# An antibody Fv against acyl carrier protein

The target is acyl carrier protein, a small acidic protein that carries growing chains during fatty acid synthesis.

Target sequence: MDIFEKVKQIIVDQLGVDEEEVTMETSFEDLNADSLDIVELIMALEEEFELEIPDEDAEKITTVADAVEYIKNRV

Starting Fv: VH: EVQLVESGGGLVQPGGSLRLSCAASGFTSSTPKPHWVRQAPGKGLEWVARINSNLGIINYADSVKGRFTISADTSKNTAYLQMNSLRAEDTAVYYCARFGYARSRRKTEYWGQGTLVTVSS VL: DIQMTQSPSSLSASVGDRVTITCRASQDIGSALAWYQQKPGKAPKLLIYSASRLQSGVPSRFSGSGSGTDFTLTISSLQPEDFATYYCQQTYNQPLTFGQGTKVEIK

The site includes the target's helical residues E46 to F49, the loop residues E50, L51, E52 and P54, and nearby E56 and D57. M1, K6, Y70, N73, R74 and V75, from the two ends of the chain, complete it.

Nothing here rests on a binding measurement: every structure and effect is a prediction. HC and LC mark the binder's heavy and light chains, each numbered sequentially, and residues without these labels belong to the target. Each step is made on, and compared with, the best design so far, called the template.

## Loops facing the acidic stretch

Q: HC R106, in CDR-H3, has no steady contact with the target. What does HC R106->T do?

A: Predicted binding is unchanged, and the starting design remains the template. The threonine makes no steady contact either. LC T91 and LC Y92 lose some contacts, at no evident cost.

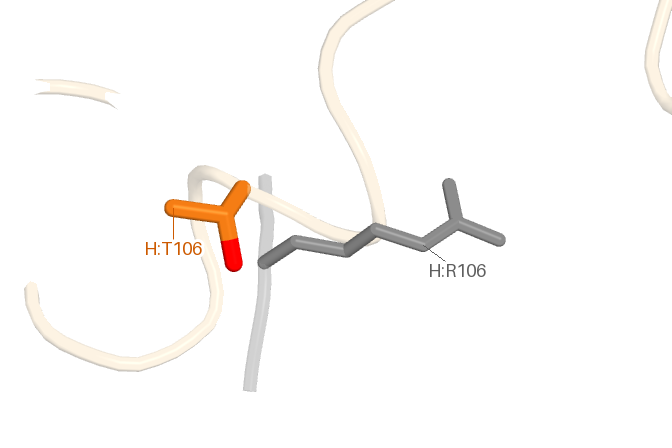
HC R106->T, with no target residue near enough to draw; close-ups show old side chains in gray, new ones in orange and target residues in blue. These views use one predicted model apiece and draw its polar contacts as dashes; a bond that most other predictions lack is treated as absent in the text.

Q: HC Y101 packs on E52, LC T91 hydrogen-bonds to E52, and LC Q94 bonds to the backbones of E50 and R74 while resting on V75. What follows from HC Y101->K, LC T91->K and LC Q94->W?

A: Predicted affinity decreases. HC K101 forms a salt bridge with E46, but LC K91 merely packs on E52 and LC W94 keeps only V75. Added positive charge apparently does not repay the lost hydrogen bonds.

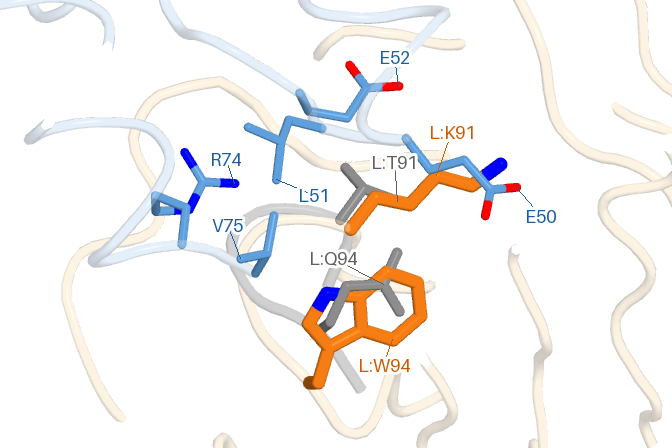
LC Q94->W and LC T91->K with target E50, L51, E52, R74 and V75.

Q: HC N52 hydrogen-bonds to E50 and the E48 backbone, HC F99 grazes E50, and LC N93 lies against R74. How do HC N52->K, HC F99->R and LC N93->E fare?

A: Computed binding goes down sharply, and the binder has no reliable placement. Each new charge complements a nearby target residue, but these longer, charged side chains may not fit the available space. Their separate effects are unknown.

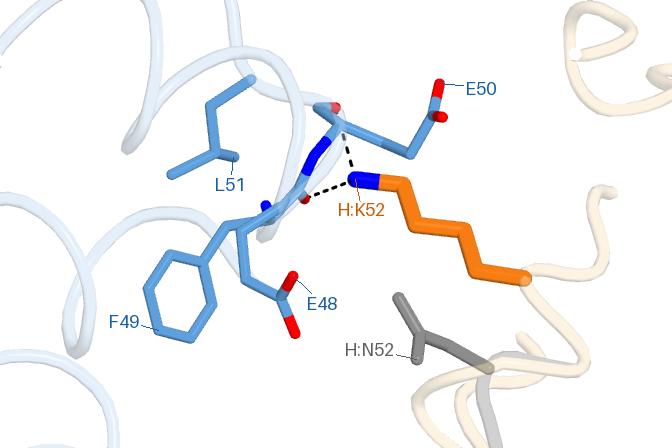
HC N52->K with target E48, F49, E50 and L51.

Q: HC N54 bonds to K6 through its backbone, HC R103 brushes M43, and LC A32 packs on E52. What about HC N54->Y, HC R103->P and LC A32->V?

A: The modelled interaction gets weaker. The tyrosine adds packing on E48 and the valine on P54, while the proline still only brushes M43. However, LC Y92 loses P54 and D57, and LC T91 its backbone bond to E52. Step 1 tolerates the same losses, so the contacts leave the drop unexplained.

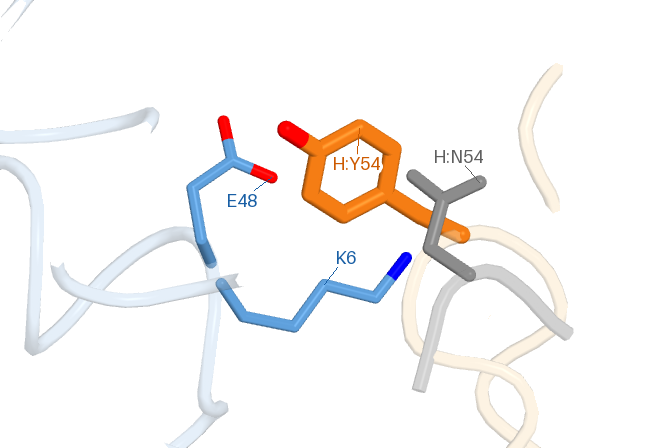
HC N54->Y with target K6 and E48.

## CDR-H1, CDR-H3 and their neighbors

Q: HC K33, in CDR-H1, bonds to the E47 backbone and packs on E50, while HC S104 is in faint contact with M43. What is the effect of HC K33->S with HC S104->D?

A: Predicted binding is improved, and this pair enters the template. HC S33 hydrogen-bonds to E50 through both backbone and side chain, whereas HC D104 stays marginal. HC R103 gains A44 and E47, and HC R105 a salt bridge with E46, although HC R50 loses its bridge to E50. A short hydroxyl side chain plausibly suits the E50 carboxylate, but neither substitution is tested alone.

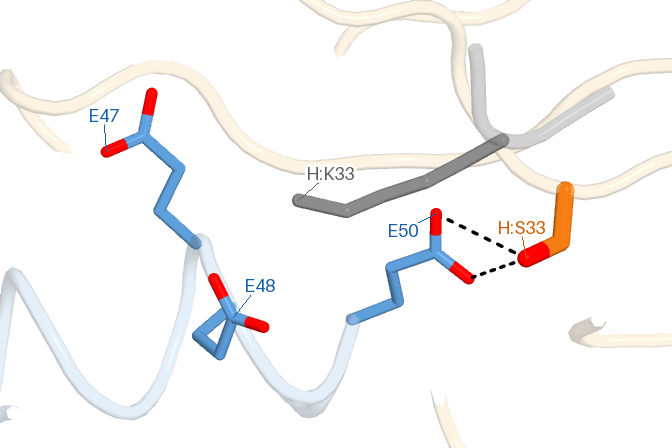
HC K33->S with target E47, E48 and E50.

Q: HC R105 now forms salt bridges with E46 and D55, bonds to the I53 backbone and packs on M43. What happens with HC R105->G?

A: Predicted binding is unchanged, so the template keeps its arginine. The glycine only skims M43, and HC Y101 picks up E46. The salt bridges seem to add little, perhaps because water competes well for exposed charges.

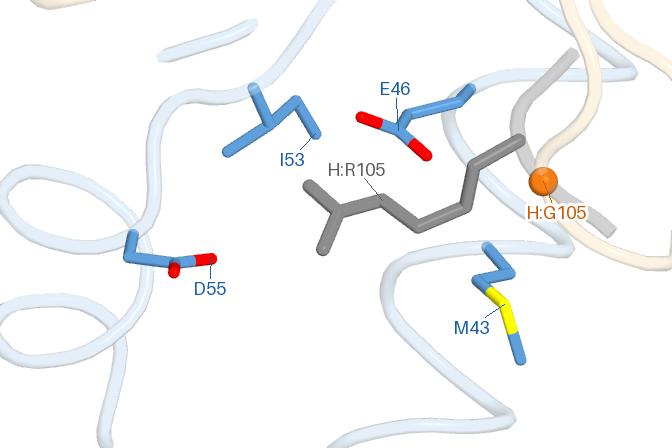
HC R105->G with target M43, E46, I53 and D55.

Q: HC F99, at the base of CDR-H3, makes only glancing contact with E50. How does HC F99->V fare?

A: Predicted affinity decreases steeply. The valine has no steady target contact, but so small a loss hardly explains the result. The ring may support the loop's shape, which would also fit step 3, where arginine replaces it.

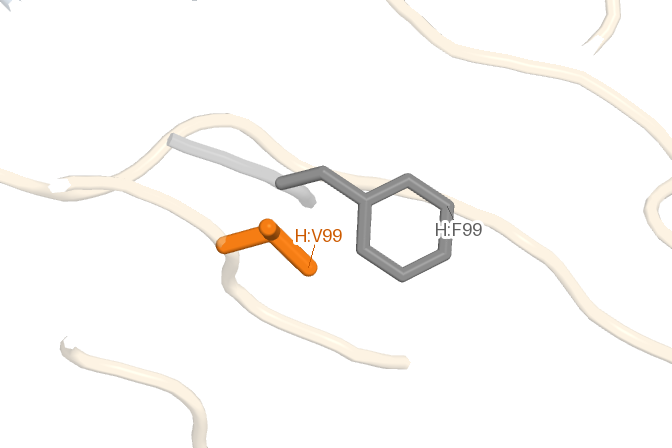
HC F99->V, with no target residue near enough to draw.

Q: HC P32 brushes E50, and LC T91 hydrogen-bonds to E52. What do HC P32->Y and LC T91->S do together?

A: Predicted binding is reduced. The serine keeps the E52 bond, while the tyrosine finds no steady partner. HC S33 loses its backbone bond to E50 and HC Y101 its packing on E52, though HC R103 gains a salt bridge with E46. Removing the rigid proline may unsettle its neighbor HC S33.

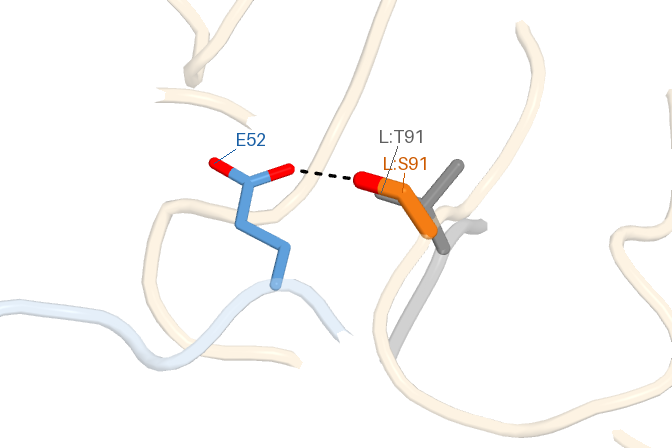
LC T91->S with target E52.

Q: HC R103 hydrogen-bonds to Q14 and packs on A44 and E47, while LC L33 hardly reaches E52. What comes of HC R103->K with LC L33->Y?

A: Computed binding holds level, and neither substitution is kept. The lysine retains only E47, and the tyrosine is as marginal as the leucine. The Q14 and A44 contacts appear dispensable.

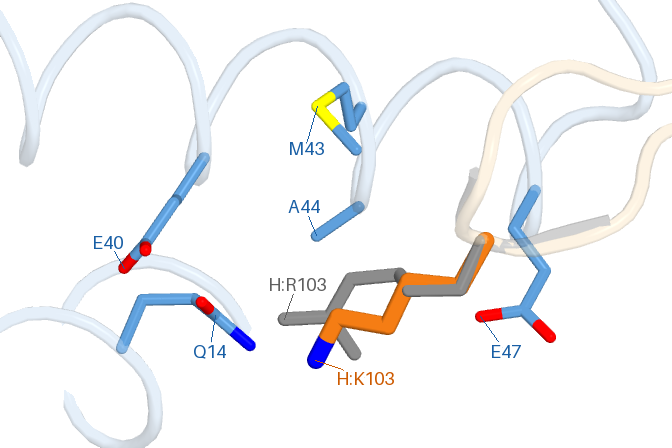
HC R103->K with target Q14, E40, M43, A44 and E47.

## The flanks near R74 and K6

Q: LC Y92, in CDR-L3, packs on P54 and R74 and hydrogen-bonds to D57 and R74. What does LC Y92->L do?

A: The modelled interaction gets much weaker. Leucine only grazes D57, Y70 and R74, and HC Y101 and HC R103 also shed contacts. Tyrosine probably suits this spot because it combines a flat packing surface with a hydroxyl, and leucine offers neither.

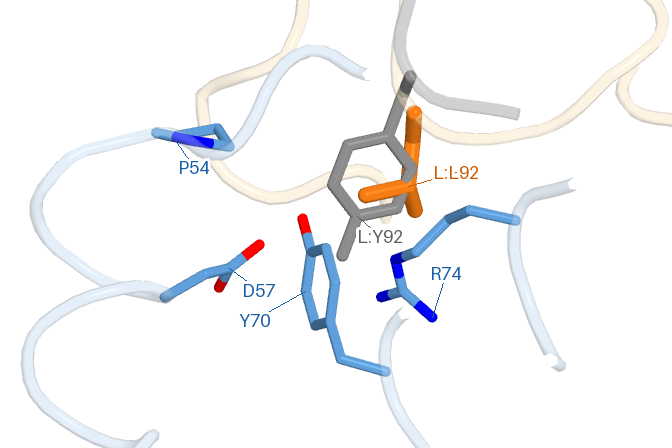
LC Y92->L with target P54, D57, Y70 and R74.

Q: HC L55, in CDR-H2, lies against K6 and F49. What is the result of HC L55->A?

A: Computed binding goes down by a large margin. Alanine still meets F49 but not K6, and HC S33 and HC N52 each lose a hydrogen bond to E50. The leucine likely fills a nonpolar patch and thereby steadies the neighboring polar contacts.

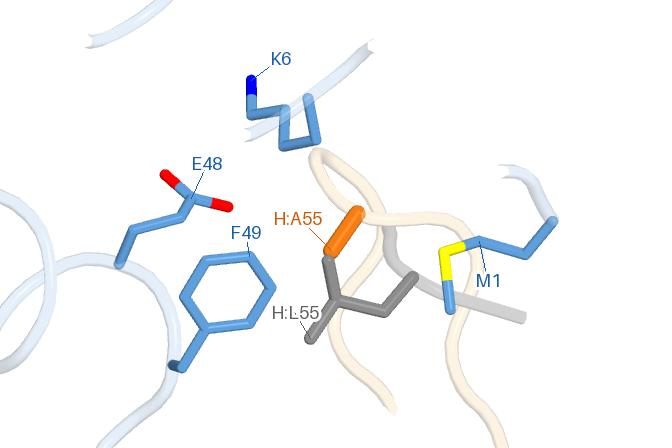
HC L55->A with target M1, K6, E48 and F49.

## CDR-H3 and the surroundings of E50 and E52

Q: With HC R103 touching Q14, A44 and E47, and LC L33 just reaching E52, how do HC R103->E and LC L33->K fare?

A: Predicted affinity decreases, and neither new residue holds a steady contact. Glutamate may be repelled by the acidic helix, where lysine is tolerated. Alternatively, a charge at the normally buried LC 33 may disturb the light chain.

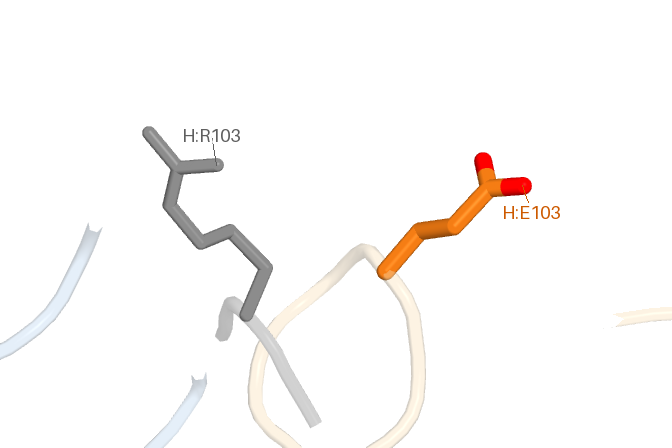
HC R103->E, with the old binder laid onto the new pose and no target residue near enough to draw.

Q: HC N54 now only brushes M1 and K6, HC R105 bridges to E46 and D55, and LC Q94 bonds to the R74 backbone and packs on V75. What follows from HC N54->Y, HC R105->S and LC Q94->Y?

A: Predicted binding is reduced despite new contacts. HC Y54 packs on E48, and LC Y94 adds L51 and the E50 backbone, while HC S105 scarcely reaches M43 and E46. Since glycine at HC 105 is harmless, the tyrosines are likelier causes. HC N54->Y also appears in step 4, but is never isolated.

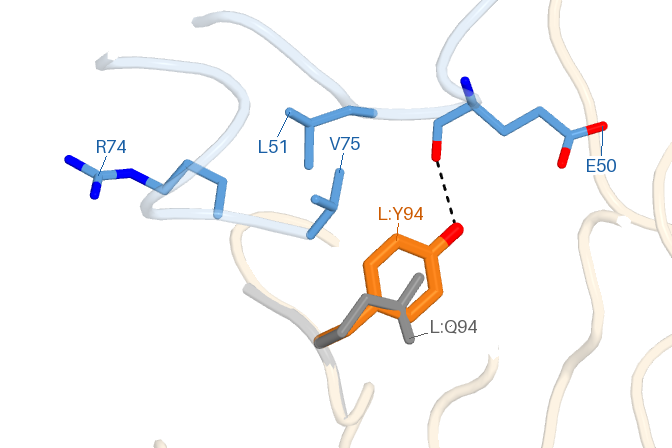
LC Q94->Y with target E50, L51, R74 and V75.

Q: HC S33 hydrogen-bonds to E50 through backbone and side chain. What happens with HC S33->Y?

A: The modelled interaction gets weaker. Tyrosine merely packs on E50, as the original lysine does. Several starting contacts return, including the HC R50 salt bridge, without making up the loss. This suggests that a small hydrogen-bond donor serves better here than bulk.

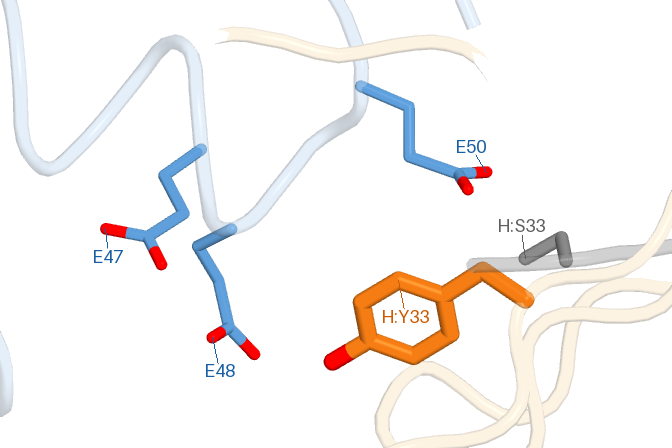
HC S33->Y with target E47, E48 and E50.

Q: HC Y101 packs along E50, L51 and E52 and hydrogen-bonds to E52. What does HC Y101->S do?

A: Predicted affinity decreases drastically, and no dependable pose emerges. Serine keeps a hydroxyl but probably cannot span the loop as the ring does. Lysine here, in step 2, also belongs to a design with lower predicted affinity.

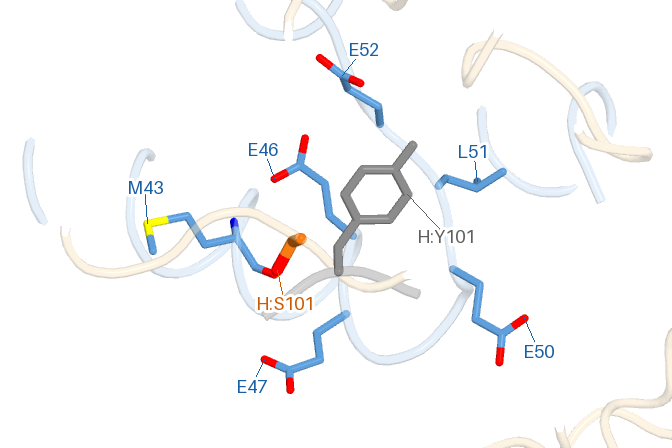
HC Y101->S with target M43, E46, E47, E50, L51 and E52.

Q: HC T108, late in CDR-H3, makes no steady target contact. What is the effect of HC T108->L?

A: Computed binding goes up, and the leucine joins the template. It has no steady target contact either, so contacts do not explain the gain. An effect on the loop's own packing is possible.

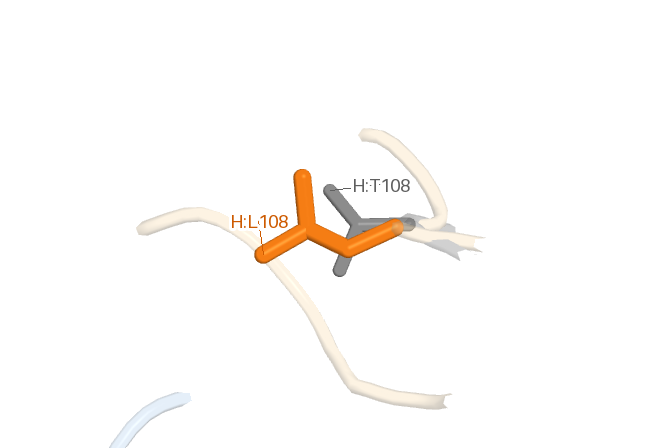
HC T108->L, with no target residue near enough to draw.

Q: HC D104 skims M43, LC A32 packs on E52, and LC Q94 now lacks a steady contact. How do HC D104->G, LC A32->V and LC Q94->F fare?

A: Predicted binding is improved, and all three are kept. The valine covers E52 and P54, the phenylalanine packs on V75, and the glycine just brushes E52. HC R50 regains its E50 salt bridge and HC F99 packs on E50, while HC Y101 lets go of E50, L51 and its bond to E52.

Extra nonpolar packing and one less acid near an acidic target may both help. No substitution can claim the gain alone, since LC V32 and other aromatics at LC 94 also occur in designs with reduced predicted binding.

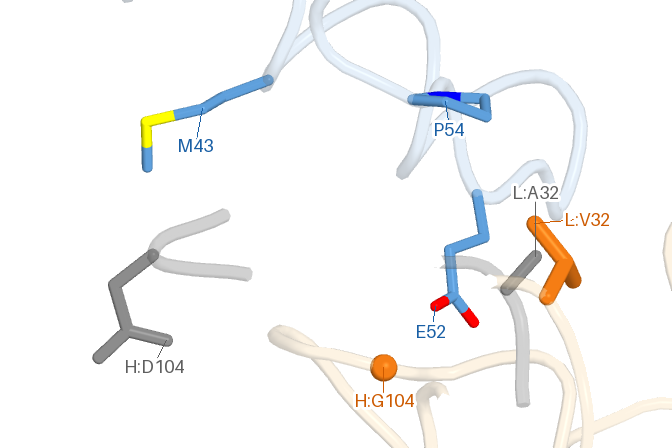
LC A32->V and HC D104->G with target M43, E52 and P54.

## What the target wants

The best design comes from step 17, with a confidently modelled interface and predicted binding far above the start. It carries HC K33->S, HC S104->G, HC T108->L, LC A32->V and LC Q94->F.

Final Fv: VH: EVQLVESGGGLVQPGGSLRLSCAASGFTSSTPSPHWVRQAPGKGLEWVARINSNLGIINYADSVKGRFTISADTSKNTAYLQMNSLRAEDTAVYYCARFGYARGRRKLEYWGQGTLVTVSS VL: DIQMTQSPSSLSASVGDRVTITCRASQDIGSVLAWYQQKPGKAPKLLIYSASRLQSGVPSRFSGSGSGTDFTLTISSLQPEDFATYYCQQTYNFPLTFGQGTKVEIK

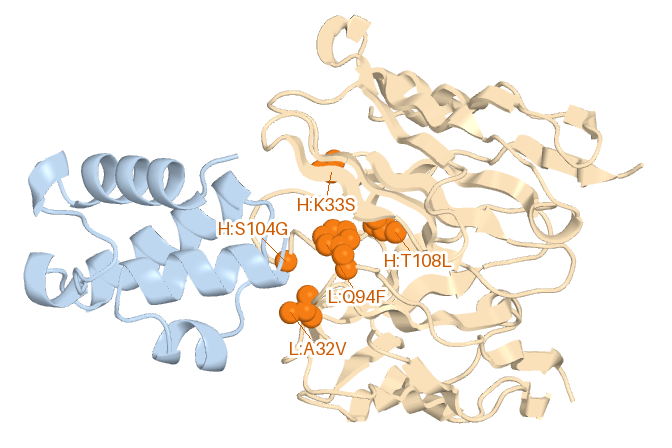
The final complex, with the target pale blue, the binder pale orange and side chains that differ from the start as orange spheres.

The predictions favor surrounding E50 with hydrogen-bond donors, namely a small HC S33 and HC N52, alongside the charge of HC R50. E52 takes a hydrogen bond from LC S50 and packing from LC V32. On the flanks, they favor a full-sized hydrophobic HC L55 against M1, K6 and F49, and a tyrosine at LC 92 across P54, D57 and R74. HC I57 and LC F94 cover V75.

In CDR-H3, the predictions favor aromatic HC F99 and HC Y101, and leucine at HC 108, although the last two make no prominent contact in the final complex. HC R105 and HC R106 end up lying along the acidic stretch, but each is replaceable in an earlier template, so their value is uncertain.

The predictions argue against shrinking HC F99, HC Y101 or HC L55, swapping LC Y92 for leucine, or putting bulk at HC 33. Acidic as this target is, none of the combinations that add positive charge raises predicted affinity.